# Designing a minibinder for an eIF2 gamma C-terminal domain protein

The target is a eukaryotic initiation factor eIF2 gamma C-terminal domain-containing protein.

Target sequence: MLDLFPEVFGELEVNFFLLRRLIGVRTKGSEKQGKVSKLTKGEILMLNIGSMSSGARVIAVKNDLAKLQLTSPVCTSKGEKIALSRRVEKHWRLIGWGMIQAGTTIEVPPCPL

Starting binder: GPSKVEEAAELFSKIADKQAERYAKKGNPKKAEEILKHFKEFKKFLAELFASDESIKDLKAEAED

Co-folded model of the target and the binder:
Amino acid sequence: MLDLFPEVFGELEVNFFLLRRLIGVRTKGSEKQGKVSKLTKGEILMLNIGSMSSGARVIAVKNDLAKLQLTSPVCTSKGEKIALSRRVEKHWRLIGWGMIQAGTTIEVPPCPL
Amino acid sequence: GPSKVEEAAELFSKIADKQAERYAKKGNPKKAEEILKHFKEFKKFLAELFASDESIKDLKAEAED
Repeated sequence: MLDLFPEVFGELEVNFFLLRRLIGVRTKGSEKQGKVSKLTKGEILMLNIGSMSSGARVIAVKNDLAKLQLTSPVCTSKGEKIALSRRVEKHWRLIGWGMIQAGTTIEVPPCPL
Repeated sequence: GPSKVEEAAELFSKIADKQAERYAKKGNPKKAEEILKHFKEFKKFLAELFASDESIKDLKAEAED
């Protein structure tokens, strides 16, 4: 029998694609209110990771790869699909999507002695 | 419903095609191919998340731009 243990990640490296404009925000001729700006180091995102979700802080961005520190550890795997959202006017709005390329796992802490 | 999931999936496919074309025009055909390959896997996931009247209206606007 294979011993397959689910991995719990505290940090993810994701390959991502950003929308040009926010979905669900309507602007007539206003260029900046609906535009999706690039990811900024330090900003907070909401991720949909498969069927789960977690907040995430952007640690680093290089081209289409981002390193994200999760606020809630998530059980997931390499290749899992994600959706990225940014808070705009007090609402989470989809800004892009991507795929998990790598992650930093965490272990269940041992009982303190 | 089912037709909304199918409609959302078609709209996301159009959006992916436009993004791939942008990269190809910028001289990055490898990225264009990568986008289309990975998006094929995302189509159902995104369509299920966005199968509503409001989302479909927004997707149409993005796909046409």

All structures here are computed models, so every effect on binding is a prediction, not a measurement.

## Helix 3 and the target's R21 loop

Step 1. What do D58→H and E62→W in the binder's helix 3 do?

Prediction: Computed binding stays about level, and the starting design remains the reference. The binder shifts, and H58 keeps the contact with target G24. W62 trades a salt bridge to target R21 for packing against R21, L22 and I23 and hydrogen bonds to that loop's backbone, perhaps an even exchange.

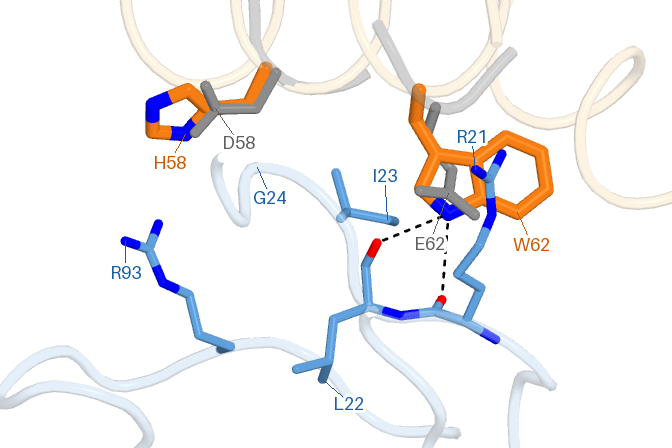
E62→W and D58→H near target R21, L22, I23 and G24, with the old binder overlaid on the new pose (old side chains gray, new orange, target blue). Throughout, dashed lines are the polar contacts of just the one model drawn; the text counts only contacts that most of the models share.

Step 2. What if E62→W is paired with A61→G?

Prediction: The design again scores about the same, so neither edit is kept. Position 61 loses its faint contact with target R26. The pose moves and W62 lies against target I44, T71 and W92, suggesting that tryptophan has no single preferred site.

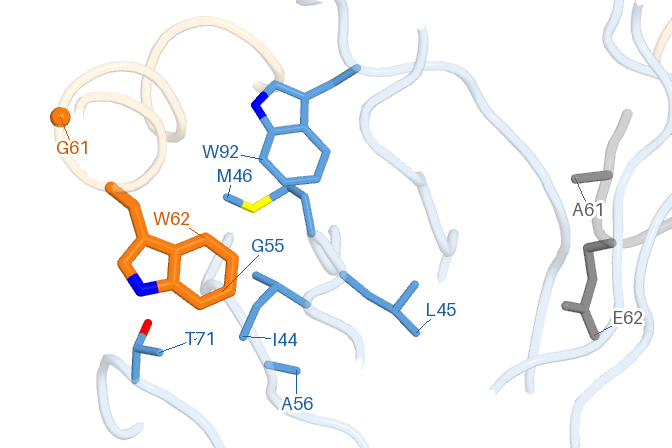
E62→W and A61→G, with the old binder overlaid on the new pose, and target I44, T71 and W92.

Step 3. How does the binder fare with E62→Y and, in its tail, D65→N?

Prediction: Predicted binding is stronger, and this design becomes the reference. Both salt bridges to target R21 go. Y62 instead hydrogen-bonds with R21's backbone and rests along R21, L22 and I23, while N65 only grazes R20 and R21. Binder F39 and F50 also reach target F17 and I23, respectively. Closer packing may outweigh the lost charge pairs.

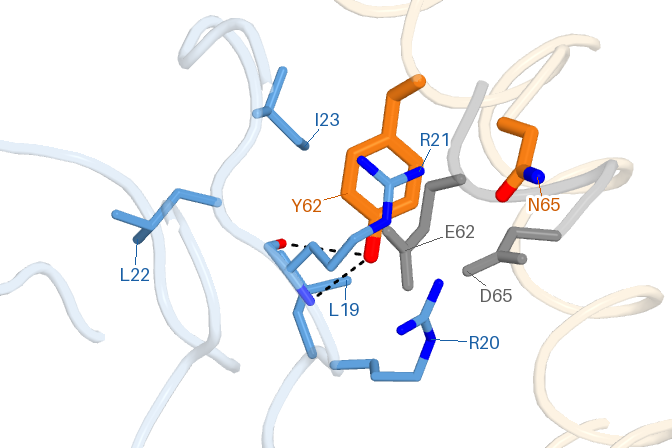
E62→Y and D65→N beside the target's L19 to I23 loop.

## The central helices and the face around target W97

Step 4. What follows from F45→H in helix 2 together with N65→H?

Prediction: The pair scores below the reference and yields no reliable pose. F45 covers target K81, I82 and A83, whereas N65 hardly engages the target. A smaller, more polar ring may suit that patch poorly, though the edits are not separated.

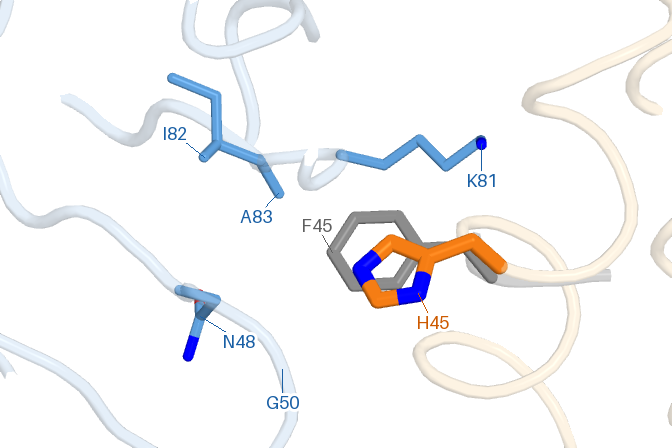
F45→H with target K81, I82 and A83.

Step 5. What is the effect of F39→M in helix 2 with Y62→E?

Prediction: Computed binding goes down. M39 keeps target W97 but loses F17. In a shifted pose, E62 forms a salt bridge with target R93 in place of tyrosine's contacts along the R21 loop. Either loss could contribute.

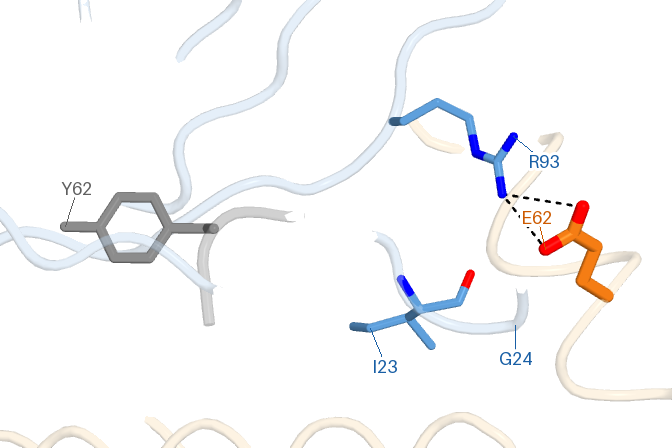
Y62→E near target I23, G24 and R93, with the old binder overlaid on the new pose.

Step 6. And F39→M with K57→F in helix 3?

Prediction: This variant is predicted to bind worse, and its placement is uncertain. K57 has no stable target contact to lose, while F39 touches target F17 and W97. Both methionine variants decline, hinting that a ring suits these aromatic neighbors better.

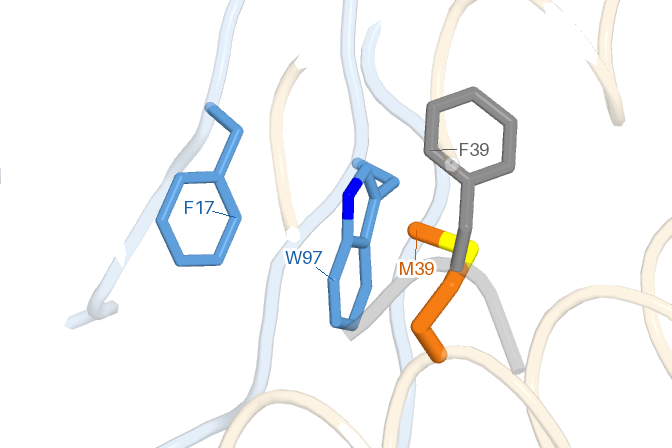
F39→M with target F17 and W97.

Step 7. How do L46→F in helix 2 and N65→E affect binding?

Prediction: They are predicted to impair binding, and no dependable pose emerges. In the reference, L46 sits against target W97 and N65 is peripheral. A bulkier ring might crowd W97, but there are no trustworthy new contacts to confirm this.

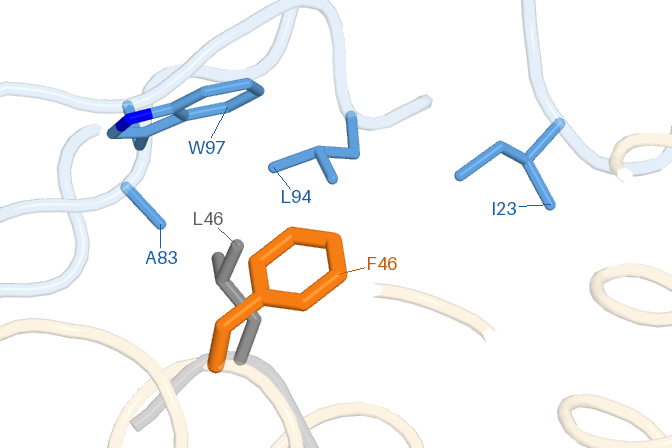
L46→F with target A83, L94 and W97.

Step 8. What happens with Q19→N in helix 1 and E34→I in helix 2?

Prediction: Predicted binding is weaker. Q19 touches target F17 and hydrogen-bonds to the backbone of L18. Asparagine, one carbon shorter, loses that bond and only brushes F17. I34 removes a negative charge near target D64 but makes no lasting contact, so any relief appears insufficient.

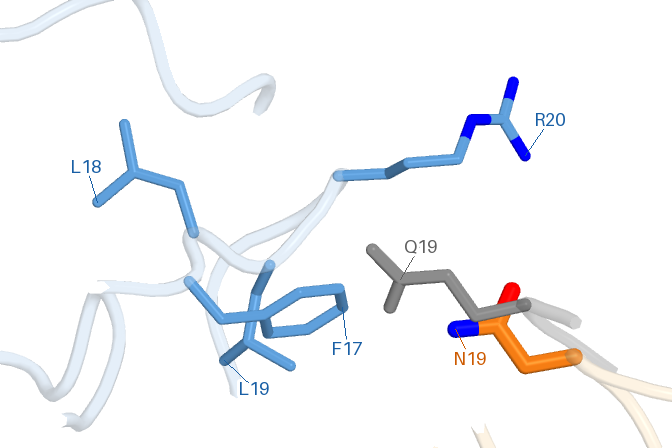
Q19→N beside target F17, L18, L19 and R20.

Step 9. What comes of A16→I in helix 1 and F50→Y in helix 2?

Prediction: The design scores far above the reference and replaces it. Isoleucine reaches target W97, with which alanine has no steady contact, plausibly burying more nonpolar surface. Y50 keeps target L94 but lets go of I23. Binder Q19 leaves target F17 for L19 and R20, adding a hydrogen bond to R20's backbone. The gain belongs to the pair of edits.

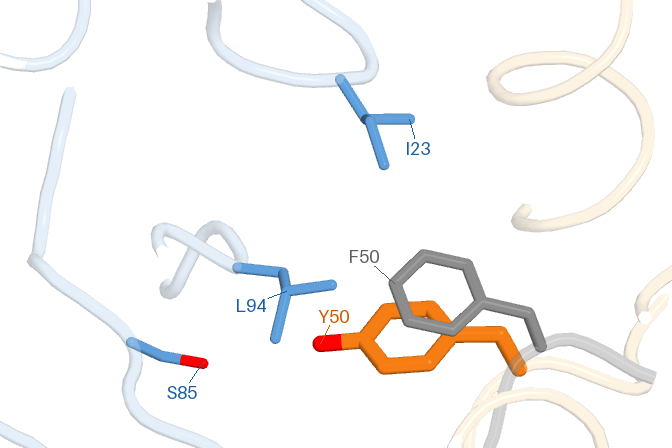
F50→Y with target I23, S85 and L94.

Step 10. What do E34→V and, in helix 3, L59→A do?

Prediction: Computed binding drops. Valine retains position 34's contact with target F17, but alanine scarcely reaches target I23, which leucine covers. Hydrogen bonds from binder H38 to target N15 and from binder Y62 to target R21 also vanish, although binder Y50 gains one to target S85. Thinner packing at I23 may contribute.

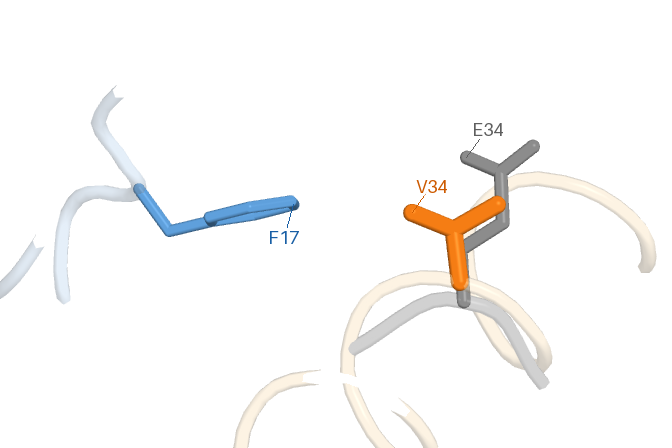
E34→V beside target F17.

Step 11. How does the binder respond to Q19→V with F42→E in helix 2?

Prediction: It is predicted to bind far worse. Valine's side chain cannot make glutamine's hydrogen bonds to the target's L18 and R20 backbone. F42 spans target K81, W97, G98 and M99, whereas glutamate keeps only K81 and brings charge to a largely nonpolar patch. Both edits probably cost something.

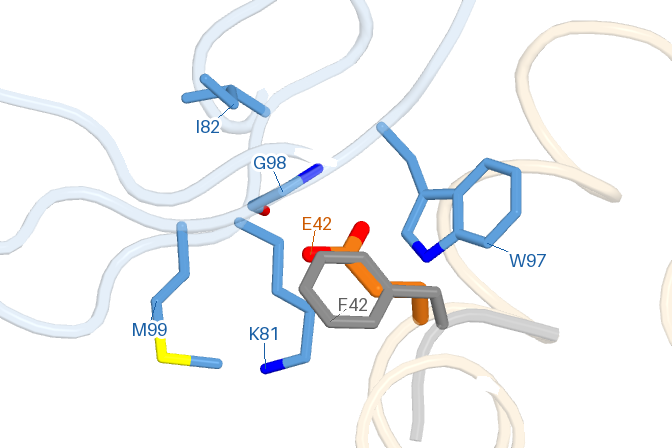
F42→E with target K81, W97, G98 and M99.

Step 12. What about F42→L with Y50→F?

Prediction: Computed binding is essentially unchanged, and the reference stays. Leucine keeps phenylalanine's target partners, suggesting that position 42 needs nonpolar bulk more than a ring. F50 holds target L94 and regains I23. The tyrosine hydroxyl looks dispensable, which points tentatively to I16 in step 9.

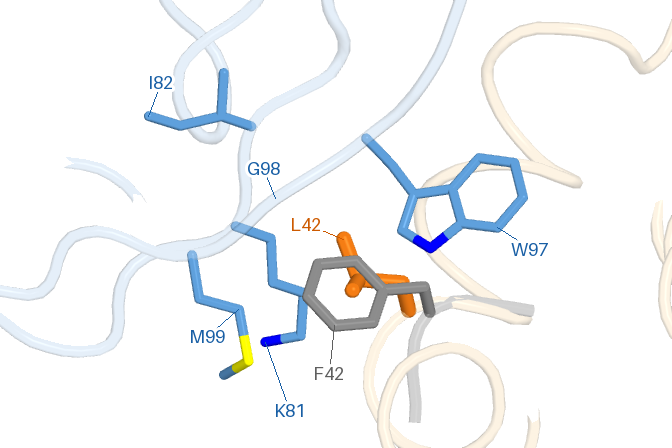
F42→L with target K81, W97, G98 and M99.

## The interface edges and their neighbors

Step 13. What results from R22→M in helix 1 and L49→K in helix 2?

Prediction: The variant scores below the reference. M22 still touches target R20, now without a like charge beside it, and K49 still touches target N48. These contacts do not explain the decline.

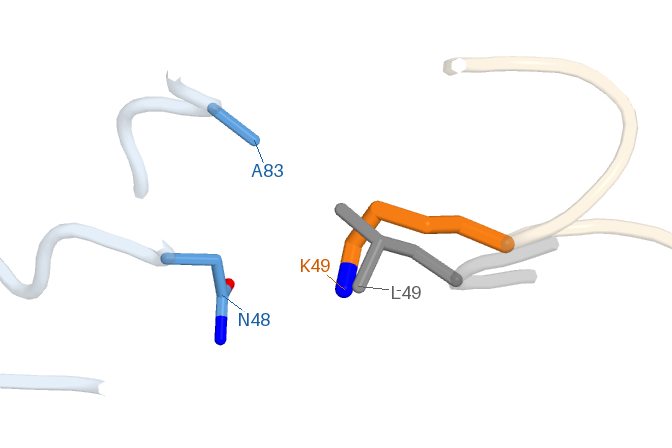
L49→K near target N48 and A83.

Step 14. What if E34→V accompanies L46→M?

Prediction: Predicted binding weakens. V34 again keeps target F17. M46 retains target L94 but exchanges W97 for A83. With step 7, this suggests that leucine's shape suits the site beside W97, though E34→V also appears in another weaker design.

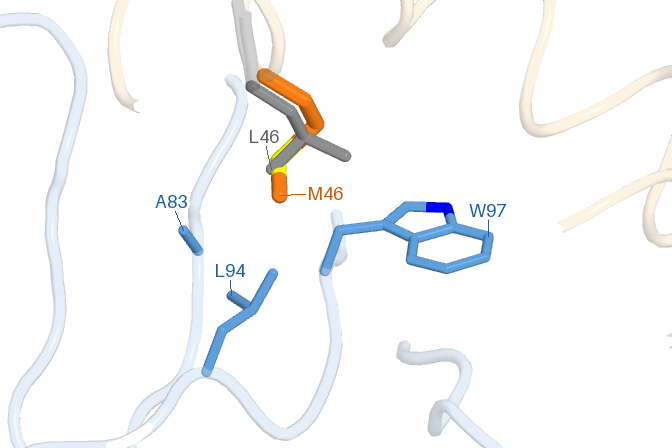
L46→M with target A83, L94 and W97.

Step 15. How do H38→N in helix 2 and Y62→E fare?

Prediction: Computed binding goes up, and both edits enter the reference. N38 keeps histidine's contact with target F17 and hydrogen bond to W97, but loses the bond to N15. E62 gives up tyrosine's backbone hydrogen bond, restores the salt bridge to target R21 and still touches I23. In step 5 it pairs with R93 instead, so its value may depend on the pose and the other edits.

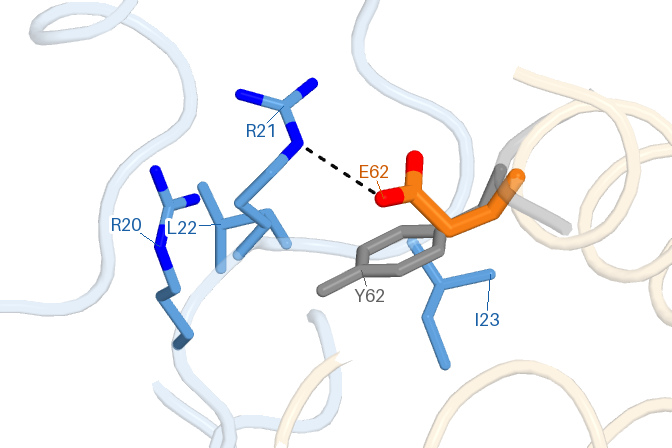
Y62→E beside target R20, R21, L22 and I23.

Step 16. What is the effect of Q19→N with N65→D?

Prediction: The design scores far below the reference. N19 loses the hydrogen bonds to the target's L18 and R20 backbone, while position 65 only skims target R21 before and after. A new salt bridge from binder D58 to target R93 does not compensate. As in step 8, glutamine's reach seems to matter.

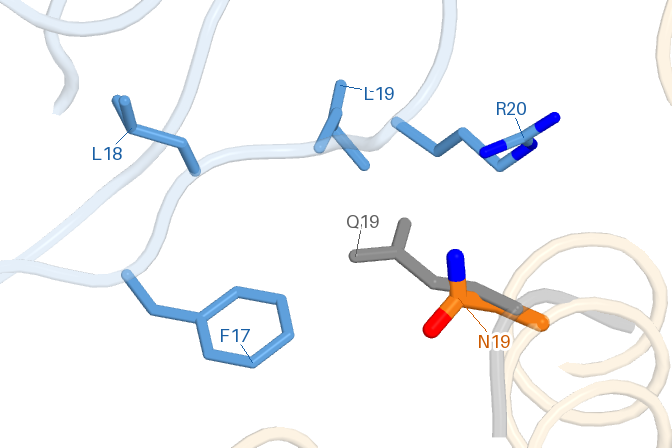
Q19→N with target L18, L19 and R20.

Step 17. What do F12→T in helix 1 and L49→I do?

Prediction: Predicted binding is far weaker. F12 lies against target I23 and L94, and the small, polar threonine holds neither. I49 preserves the contact with target N48, so the missing ring is the likelier cause.

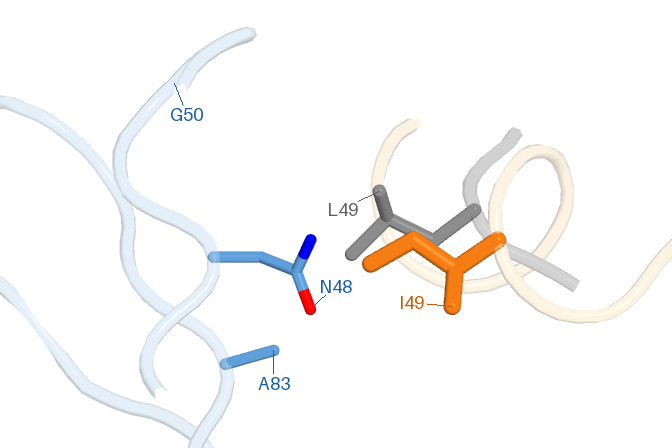
L49→I near target N48, G50 and A83.

## The complete interface

The best design comes from step 15. It scores far above the start, has a confidently modeled interface, and carries A16→I, H38→N, F50→Y and D65→N, with position 62 back to glutamate.

Final binder: GPSKVEEAAELFSKIIDKQAERYAKKGNPKKAEEILKNFKEFKKFLAELYASDESIKDLKAEAEN

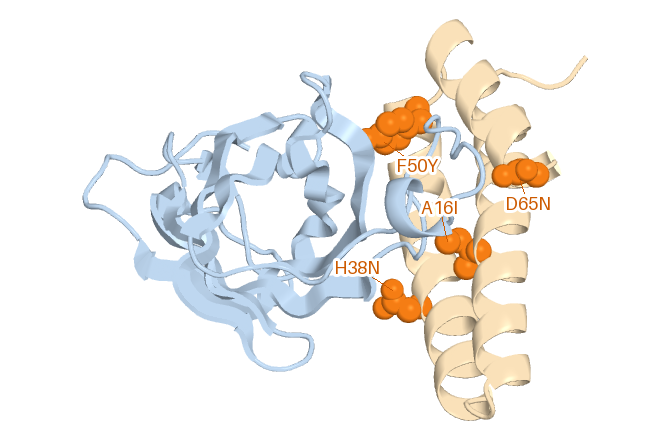
The final complex, with the target pale blue, the binder pale orange and side chains that differ from the start as orange spheres.

The predictions favor nonpolar cover around target W97, supplied by binder I16, I35, F39, L46 and a large hydrophobic residue at 42, either phenylalanine or leucine. Binder F45 covers target K81 to A83. Binder F12 spans target I23 and L94, supported by L59 on I23 and an aromatic residue at 50 on L94.

Among polar contacts, they favor binder Q19, long enough to reach the target's L18 and R20 backbone, and binder N38, which hydrogen-bonds to target W97. Position 62 can engage target R21 through glutamate's charge or tyrosine's packing, depending on context.

They disfavor shortening Q19, shrinking F12 or L59, putting charge at 42, and replacing F39, F45 or L46 with the residues tried. Removing like charges at binder 22 or 34 brings no predicted gain in the pairs tested. Because every step combines edits, these preferences for individual positions remain inferences.